# Designing a nanobody against an AraC/XylS-type helix-turn-helix protein

The target is an HTH araC/xylS-type domain-containing protein from Actinomycetes.

Target sequence: MQPVVVCGTCELPAGAWMKEPATLAPLLEWINERLGEPVTVESLAAHAGISPRTLARRFADQLGTSPGQWLLAQRIATARDLLASSDLPLDAVARRVGLSSATNLRRRFLTIVGTTPGAYRRAFRDRS

Starting nanobody, numbered sequentially along the chain: EVQLVESGGGLVQAGGSLRLSCVASGIIFGGVIMAWYRQPPGNERDWVATILIGGPNYADSVKGRFTVSRDNAKNTLYLQMNSLEPEDTATYYCWDFHRNIWGQGTLVTVSS

This is the structural model for those sequences.
Amino acid sequence: MQPVVVCGTCELPAGAWMKEPATLAPLLEWINERLGEPVTVESLAAHAGISPRTLARRFADQLGTSPGQWLLAQRIATARDLLASSDLPLDAVARRVGLSSATNLRRRFLTIVGTTPGAYRRAFRDRS
Amino acid sequence: EVQLVESGGGLVQAGGSLRLSCVASGIIFGGVIMAWYRQPPGNERDWVATILIGGPNYADSVKGRFTVSRDNAKNTLYLQMNSLEPEDTATYYCWDFHRNIWGQGTLVTVSS
Repeated sequence: MQPVVVCGTCELPAGAWMKEPATLAPLLEWINERLGEPVTVESLAAHAGISPRTLARRFADQLGTSPGQWLLAQRIATARDLLASSDLPLDAVARRVGLSSATNLRRRFLTIVGTTPGAYRRAFRDRS
Repeated sequence: EVQLVESGGGLVQAGGSLRLSCVASGIIFGGVIMAWYRQPPGNERDWVATILIGGPNYADSVKGRFTVSRDNAKNTLYLQMNSLEPEDTATYYCWDFHRNIWGQGTLVTVSS
């Protein structure tokens, strides 16, 4: 018999997805606030107190992706949110999310989102 | 406020199929990385499938049987589950990692 959830009407909190001390959740929360900083796979591993190889294995096992692909995807997802919620120029968006330039943002955004940042901003604004 | 709502769970006999849906409410577009997890009774939550750049990745236990897909226009993530086995019994959760939000889950029970 498994432990019974004491509060049967309580919703699980957003941050409790893995329910294990060795989960990636604390690392993922830490980095989402620091995307604009020079974060690398190596610095992620160092912050988590594990080797880059162990980090990669945990990402594959728990998230189904690599740390590098994940980091890029997070940066682009944040850029997408900024495009929808602000008038920041593309260079400022790129800096805010840790990409080297508006040109890099445009290229990666097109690959990942399937449209350009400008077209995305127009489509979002037209729907409002 | 953004919420994820799973649906499509239920009771199905072994060998059967179900399609789960996860709808993002609010004014967000779906996340760049979205995933399905499942929590078998009395066990920890396990990764099932992730959809991101370059297409989906699957846990070994579901490869060839489950297919994850998404419809960005409907803000919906899908999990097509075929050839279901009793060990697939679990509460299935969707997850938008960018926003660190989970749905409340939908129960799938596979009877022998």

All structures here are computed rather than measured, as is every verdict on whether a mutation strengthens, weakens or maintains binding.

## Step 1: H98W

Binder H98, in CDR3, rests against target A77 and T78 and hydrogen-bonds to D81. What does tryptophan do here?

Result: Predicted affinity decreases sharply, and the starting design remains the incumbent. No reliable complex emerges, perhaps because the larger ring cannot fit against the helix while reaching D81.

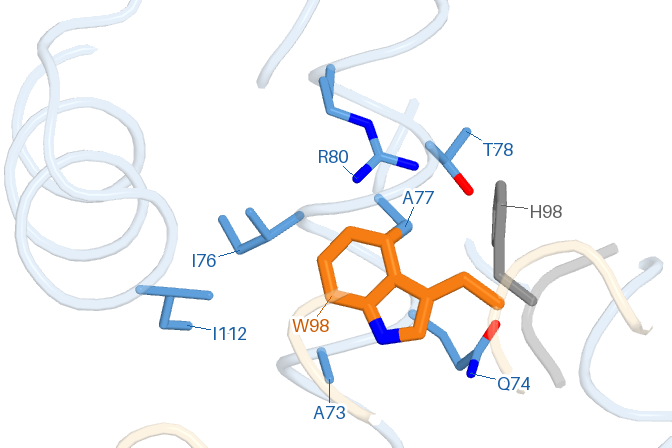
H98W near target A77, T78 and R80, with the old side chain gray, the new one orange and target residues blue. Throughout, dashed lines are the polar contacts of just the one model drawn; some don't hold up in repeat predictions, and the text doesn't count them.

## Step 2: G55K/F97M

Binder G55, in CDR2, makes no lasting contact, while F97, in CDR3, touches target L28 and W70. How do lysine and methionine fare?

Result: The pair is computed to be favorable and joins the incumbent. The binder repositions, with M97 against target L63 and W70 and K55 still unengaged. Flexible methionine may suit this hydrophobic patch, though this step cannot separate the mutations.

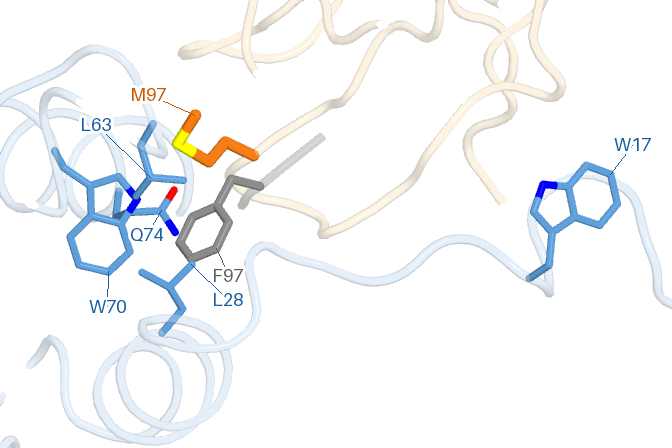
F97M with target L28, L63 and W70.

## Step 3: I33E

Binder I33, in CDR1, lies against target A73. What happens with glutamate?

Result: Predicted affinity decreases, so I33 stays. E33 touches A73 and Q74, and binder I53 reaches A73, but M97 loses target W70. Burying a carboxylate without a positive partner is probably costly.

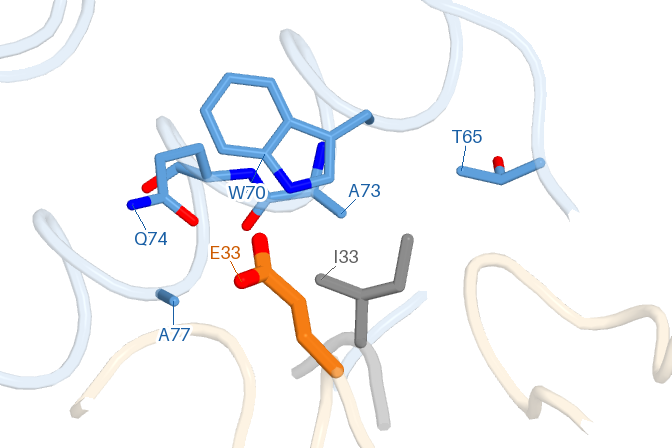
I33E with target W70, A73 and Q74.

## Step 4: M97R

Binder M97 contacts target L63 and W70. How does arginine, also long and flexible, compare?

Result: It is computed to be strongly unfavorable and is discarded. The model finds no convincing binding mode, plausibly because a charge is poorly accommodated between hydrophobic side chains.

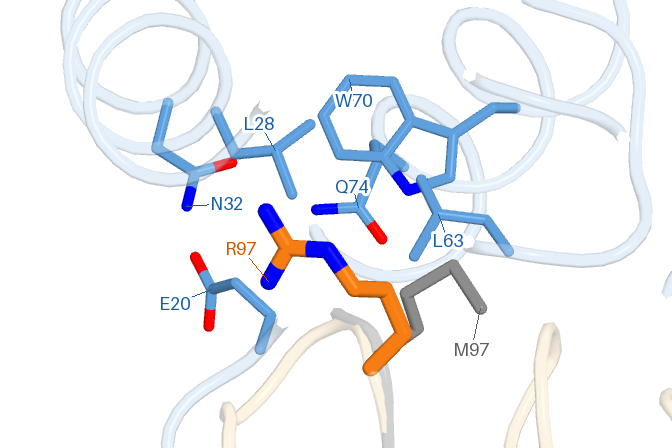
M97R with target L63, W70 and Q74.

## Step 5: M97F

What if binder M97, beside target L63 and W70, reverts to phenylalanine while K55 stays?

Result: Predicted affinity decreases steeply, and the incumbent holds. F97 touches the same residues, so the contacts do not explain the loss. The isolated reversal does suggest that methionine contributed to the gain in step 2.

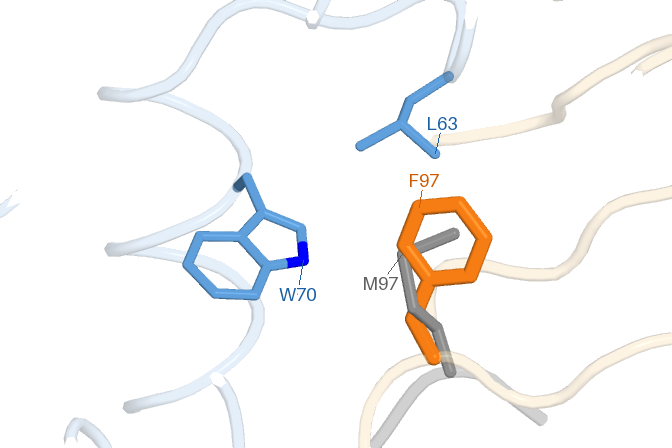
M97F with target L63 and W70.

## Step 6: I53F/M97F

Binder I53, in CDR2, meets target I112, and M97 meets L63 and W70. What follows when both become phenylalanine?

Result: The combination is computed to be unfavorable, and neither is kept. In an altered orientation, F53 spans target L72, A73 and I112, while F97 touches L28 and L63. The loss is smaller than with M97F alone, so F53 may partly compensate.

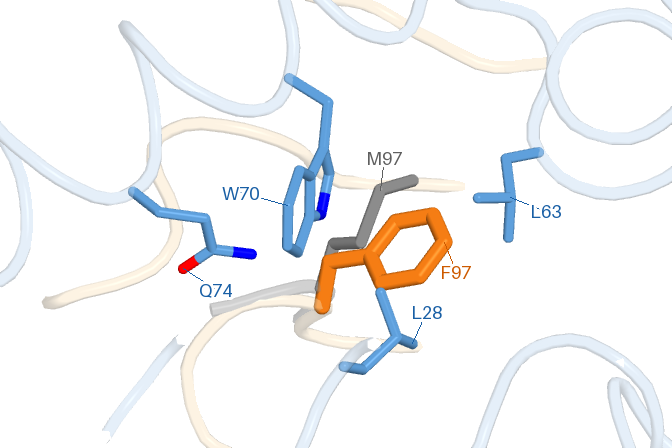
M97F with target L28, L63 and W70.

## Step 7: F29Y

Binder F29, in CDR1, only grazes target R80. What does adding a hydroxyl do?

Result: Predicted affinity increases, and Y29 enters the incumbent. The binder settles differently, yet Y29 has no consistent partner, leaving the gain unexplained by its contacts.

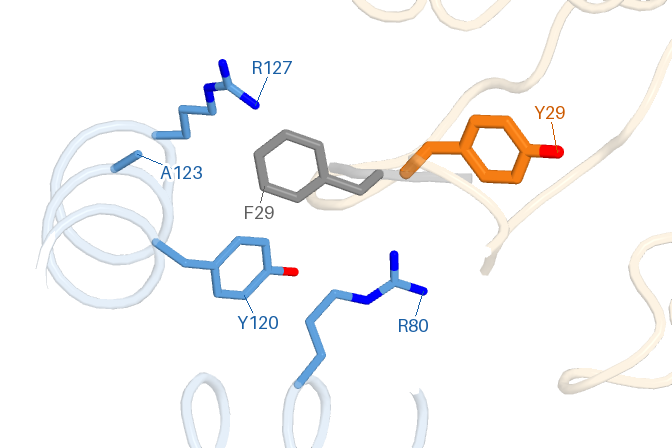
F29Y near target R80, Y120 and R127.

## Step 8: I28Y/G31R

In CDR1, binder I28 leans on target F124 and G31 brushes R80. What do larger side chains do at both positions?

Result: The pair is computed to be unfavorable and is dropped. Y28 leaves F124 and merely skims R80 and R127, while R31 hardly engages R80. As the binder moves, I33 trades target T65 for Q74, L52 gains T65 and M97 loses W70. Lost hydrophobic packing or an arginine near R80 could be responsible.

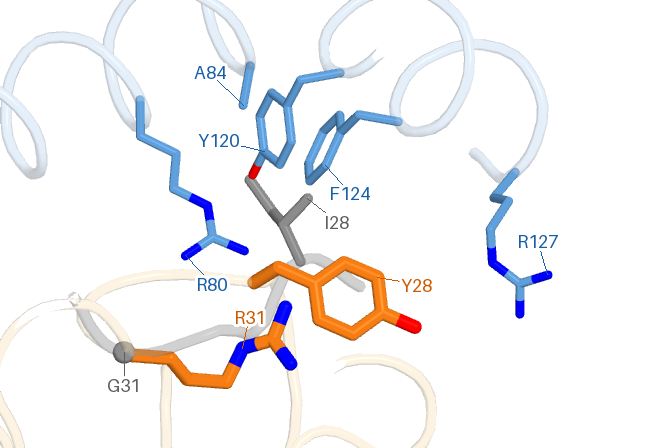
I28Y/G31R with target R80, F124 and R127.

## Step 9: T50Q/H98N

Binder T50, in CDR2, hydrogen-bonds to the target's L63 backbone and touches G64. H98 bonds to Q74 and D81 and lies along A77 and T78. Can amides take over these roles?

Result: Predicted affinity decreases greatly, so both originals stay. No dependable complex is found. These hydrogen bonds probably require a particular reach and angle, though either mutation could be at fault.

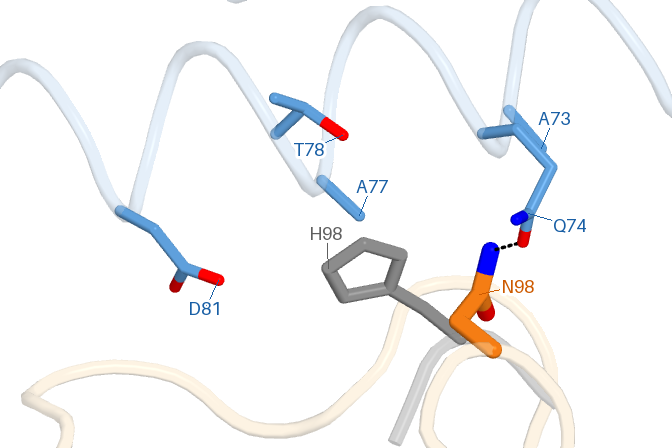
H98N with target Q74, A77, T78 and D81.

## Step 10: I28V/V32I

Binder I28 touches target F124, and V32, also in CDR1, touches A73, A77 and I112. What if the first shrinks and the second grows?

Result: Predicted affinity is essentially unchanged, and the incumbent stands. V28 retains F124, I32 adds target I76 and R80, and binder N57 nestles against G64. Both sites may tolerate similar branched side chains, or the effects may cancel.

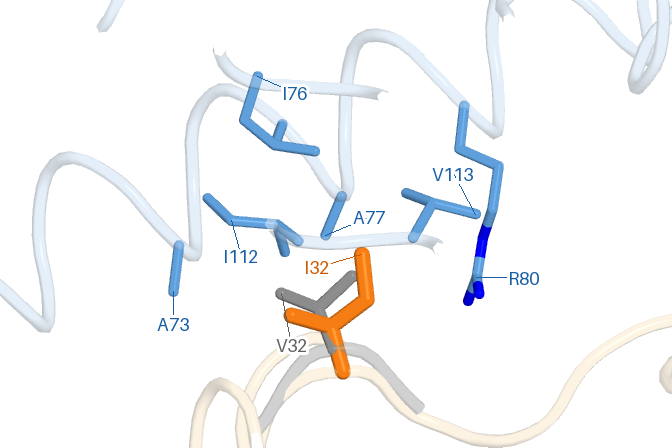
V32I with target A73, I76, A77, R80 and I112.

## Step 11: I27V/N57L

Binder I27, in CDR1, is just within reach of target R127, while N57, in CDR2, hydrogen-bonds to the G64 backbone. How do valine and leucine fare?

Result: They are computed to be highly unfavorable and are not adopted. L57 contacts L63 and G64 but cannot make the hydrogen bond, a possible cause. The binder realigns: V27 replaces I28 on target F124, I33 loses T65, and framework Y37 leaves the Q62 backbone for M18 and P21.

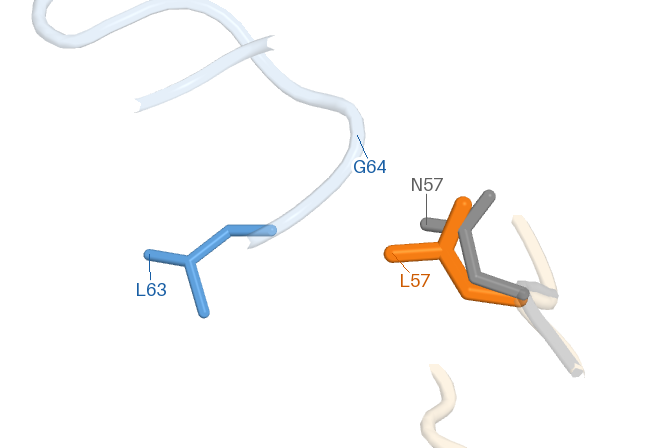
N57L beside target L63 and G64, with the old binder superimposed on the new pose.

## Step 12: L52R

Binder L52, in CDR2, sits against target Q69 and A73. What does arginine bring?

Result: A large decrease in predicted affinity leaves L52 in place. R52 only brushes G64 and T65, the binder is displaced, and H98 loses its packing against target Q74. This helix face seems to prefer a nonpolar partner.

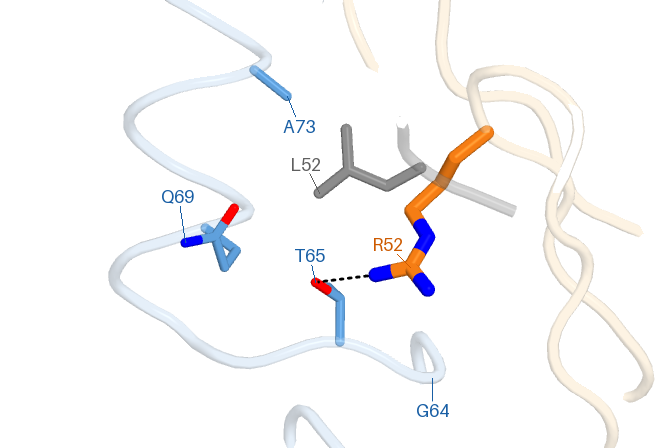
L52R with target G64, T65, Q69 and A73.

## Step 13: T50S/L52I

Binder T50 holds the target's L63 backbone and touches G64, while L52 covers Q69 and A73. What do these conservative mutations do?

Result: Predicted affinity decreases markedly, and both are set aside. S50 keeps the hydrogen bond but loses G64, and I52 moves to T65. In the rearranged complex, binder I53 takes up Q69, L72 and A73, I33 loses T65, and H98 packs less with Q74. Shape appears to matter as well as chemistry, at one position or both.

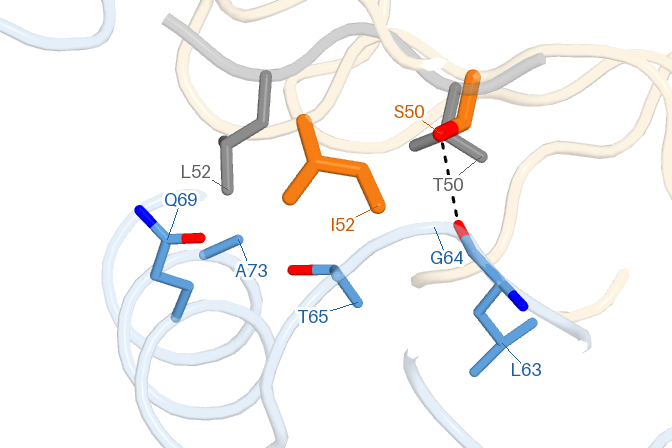
T50S/L52I with target L63, G64, T65, Q69 and A73.

## Step 14: I53F/M97F

Binder I53 now touches target T111 and I112, and M97 touches L63 and W70. How do two phenylalanines fare with Y29 present?

Result: The pair is computed to be strongly unfavorable, so the incumbent is retained. F53 reaches L72, A73 and I112, and F97 keeps methionine's partners. However, the binder shifts, L52 leaves target A73 and H98 loses its Q74 packing. The rings may unsettle their neighbors.

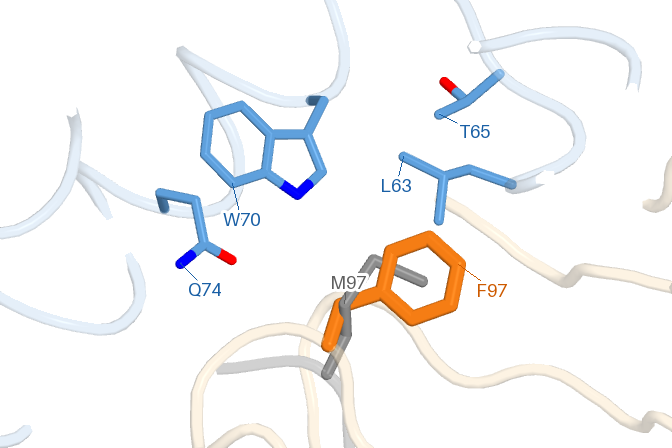
M97F with target L63, W70 and Q74.

## Step 15: W95M/R99Y

In CDR3, binder W95 contacts target L63, and R99 lies close to the similarly charged R80. What do methionine and tyrosine do?

Result: Predicted affinity increases, and both are carried forward. M95 has no persistent contact, while Y99 rests against target D81 and hydrogen-bonds to it. As the binder adjusts, Y29 gains target V113, W102 gains L12, and the M97 backbone bonds to Q74. V32 loses I112, M97 loses W70, and H98 packs less with Q74. Relief of charge repulsion is plausible, but neither mutation is tested alone.

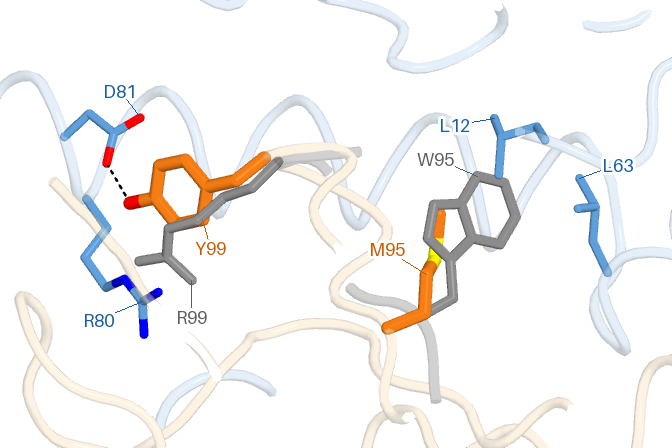
W95M/R99Y with target L63, R80 and D81.

## Step 16: I28R/L52F

Binder I28 now sits among target Y120, A123, F124 and R127, while L52 touches Q69 and A73. How do arginine and phenylalanine compare?

Result: The pair is computed to be roughly neutral, and the incumbent stays. R28 retains Y120, F124 and R127 and adds hydrogen bonds to the A123 backbone and, through its own backbone, to R80. F52 adds L72 and I112, while binder W102 loses L12. Repulsion between R28 and target R127 may offset the additions.

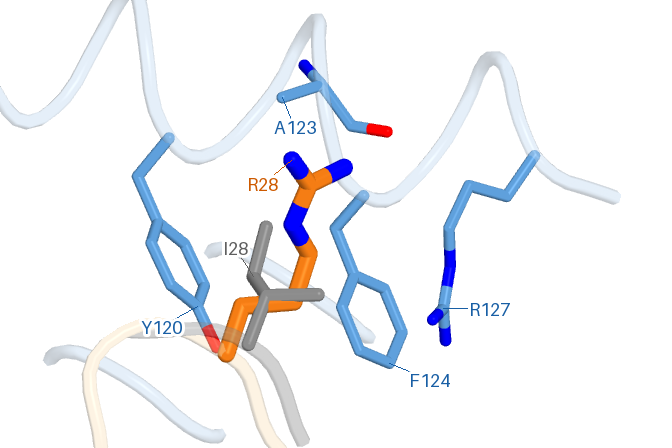
I28R with target Y120, A123, F124 and R127.

## Step 17: I28L/Y99T

Binder I28 contacts target Y120, A123, F124 and R127, and Y99 bonds to D81. What happens with leucine and threonine?

Result: Predicted affinity decreases, and neither is kept. L28 preserves those contacts and adds a backbone hydrogen bond to Y120, but T99 no longer engages D81. Binder G30 also loses its bond to target R80, and W102 loses L12. Threonine's short reach is a likely contributor.

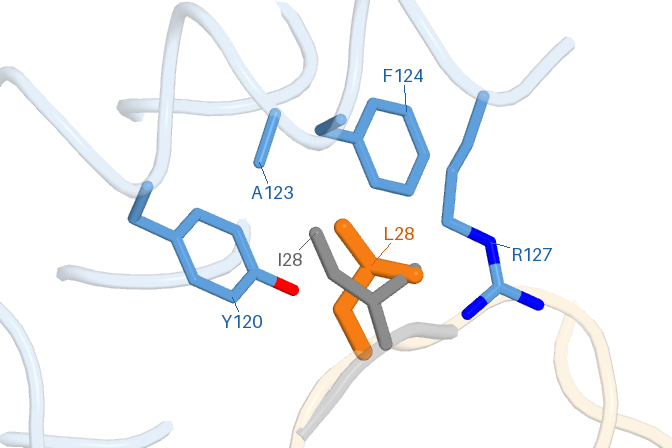
I28L with target Y120, A123, F124 and R127.

## What this target wants

The best design, from step 15, carries F29Y/G55K/W95M/F97M/R99Y. Its complex is confidently modelled, and its predicted affinity is far above that of the start.

Final sequence: EVQLVESGGGLVQAGGSLRLSCVASGIIYGGVIMAWYRQPPGNERDWVATILIGKPNYADSVKGRFTVSRDNAKNTLYLQMNSLEPEDTATYYCMDMHYNIWGQGTLVTVSS

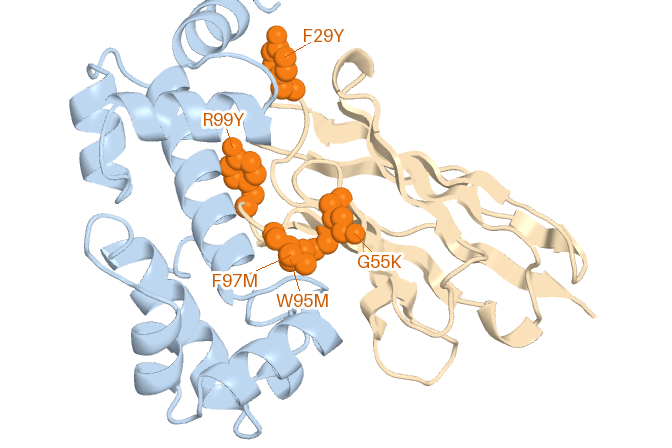
The final complex, with the target pale blue, the binder pale orange and side chains that differ from the start as orange spheres.

In CDR3, the predictions favor methionine at binder position 97, against target L63, over phenylalanine or arginine. They favor histidine at 98, bonding to target Q74 and D81, over bulky tryptophan. Tyrosine at 99, alongside M95, reaches D81 without placing a positive charge beside R80.

In CDR2, they favor T50 and N57, whose polar side chains hold the target backbone at L63 and G64, supported by framework Y37 and W47. Binder L52 and I53 supply nonpolar cover for target Q69, A73 and I112.

In CDR1, they favor branched hydrophobic residues at 32 and 33 against the helix bearing target A73. Binder I28 meets target Y120 and F124, though that position appears more tolerant. Y29 lies against target V113, T115 and Y120, and the G30 backbone bonds to R80.

The predictions argue against glutamate at binder position 33, arginine at 52 or 97, and mutations that sacrifice the hydrogen bonds to the target backbone or D81. Extra contacts alone do not reliably raise predicted affinity.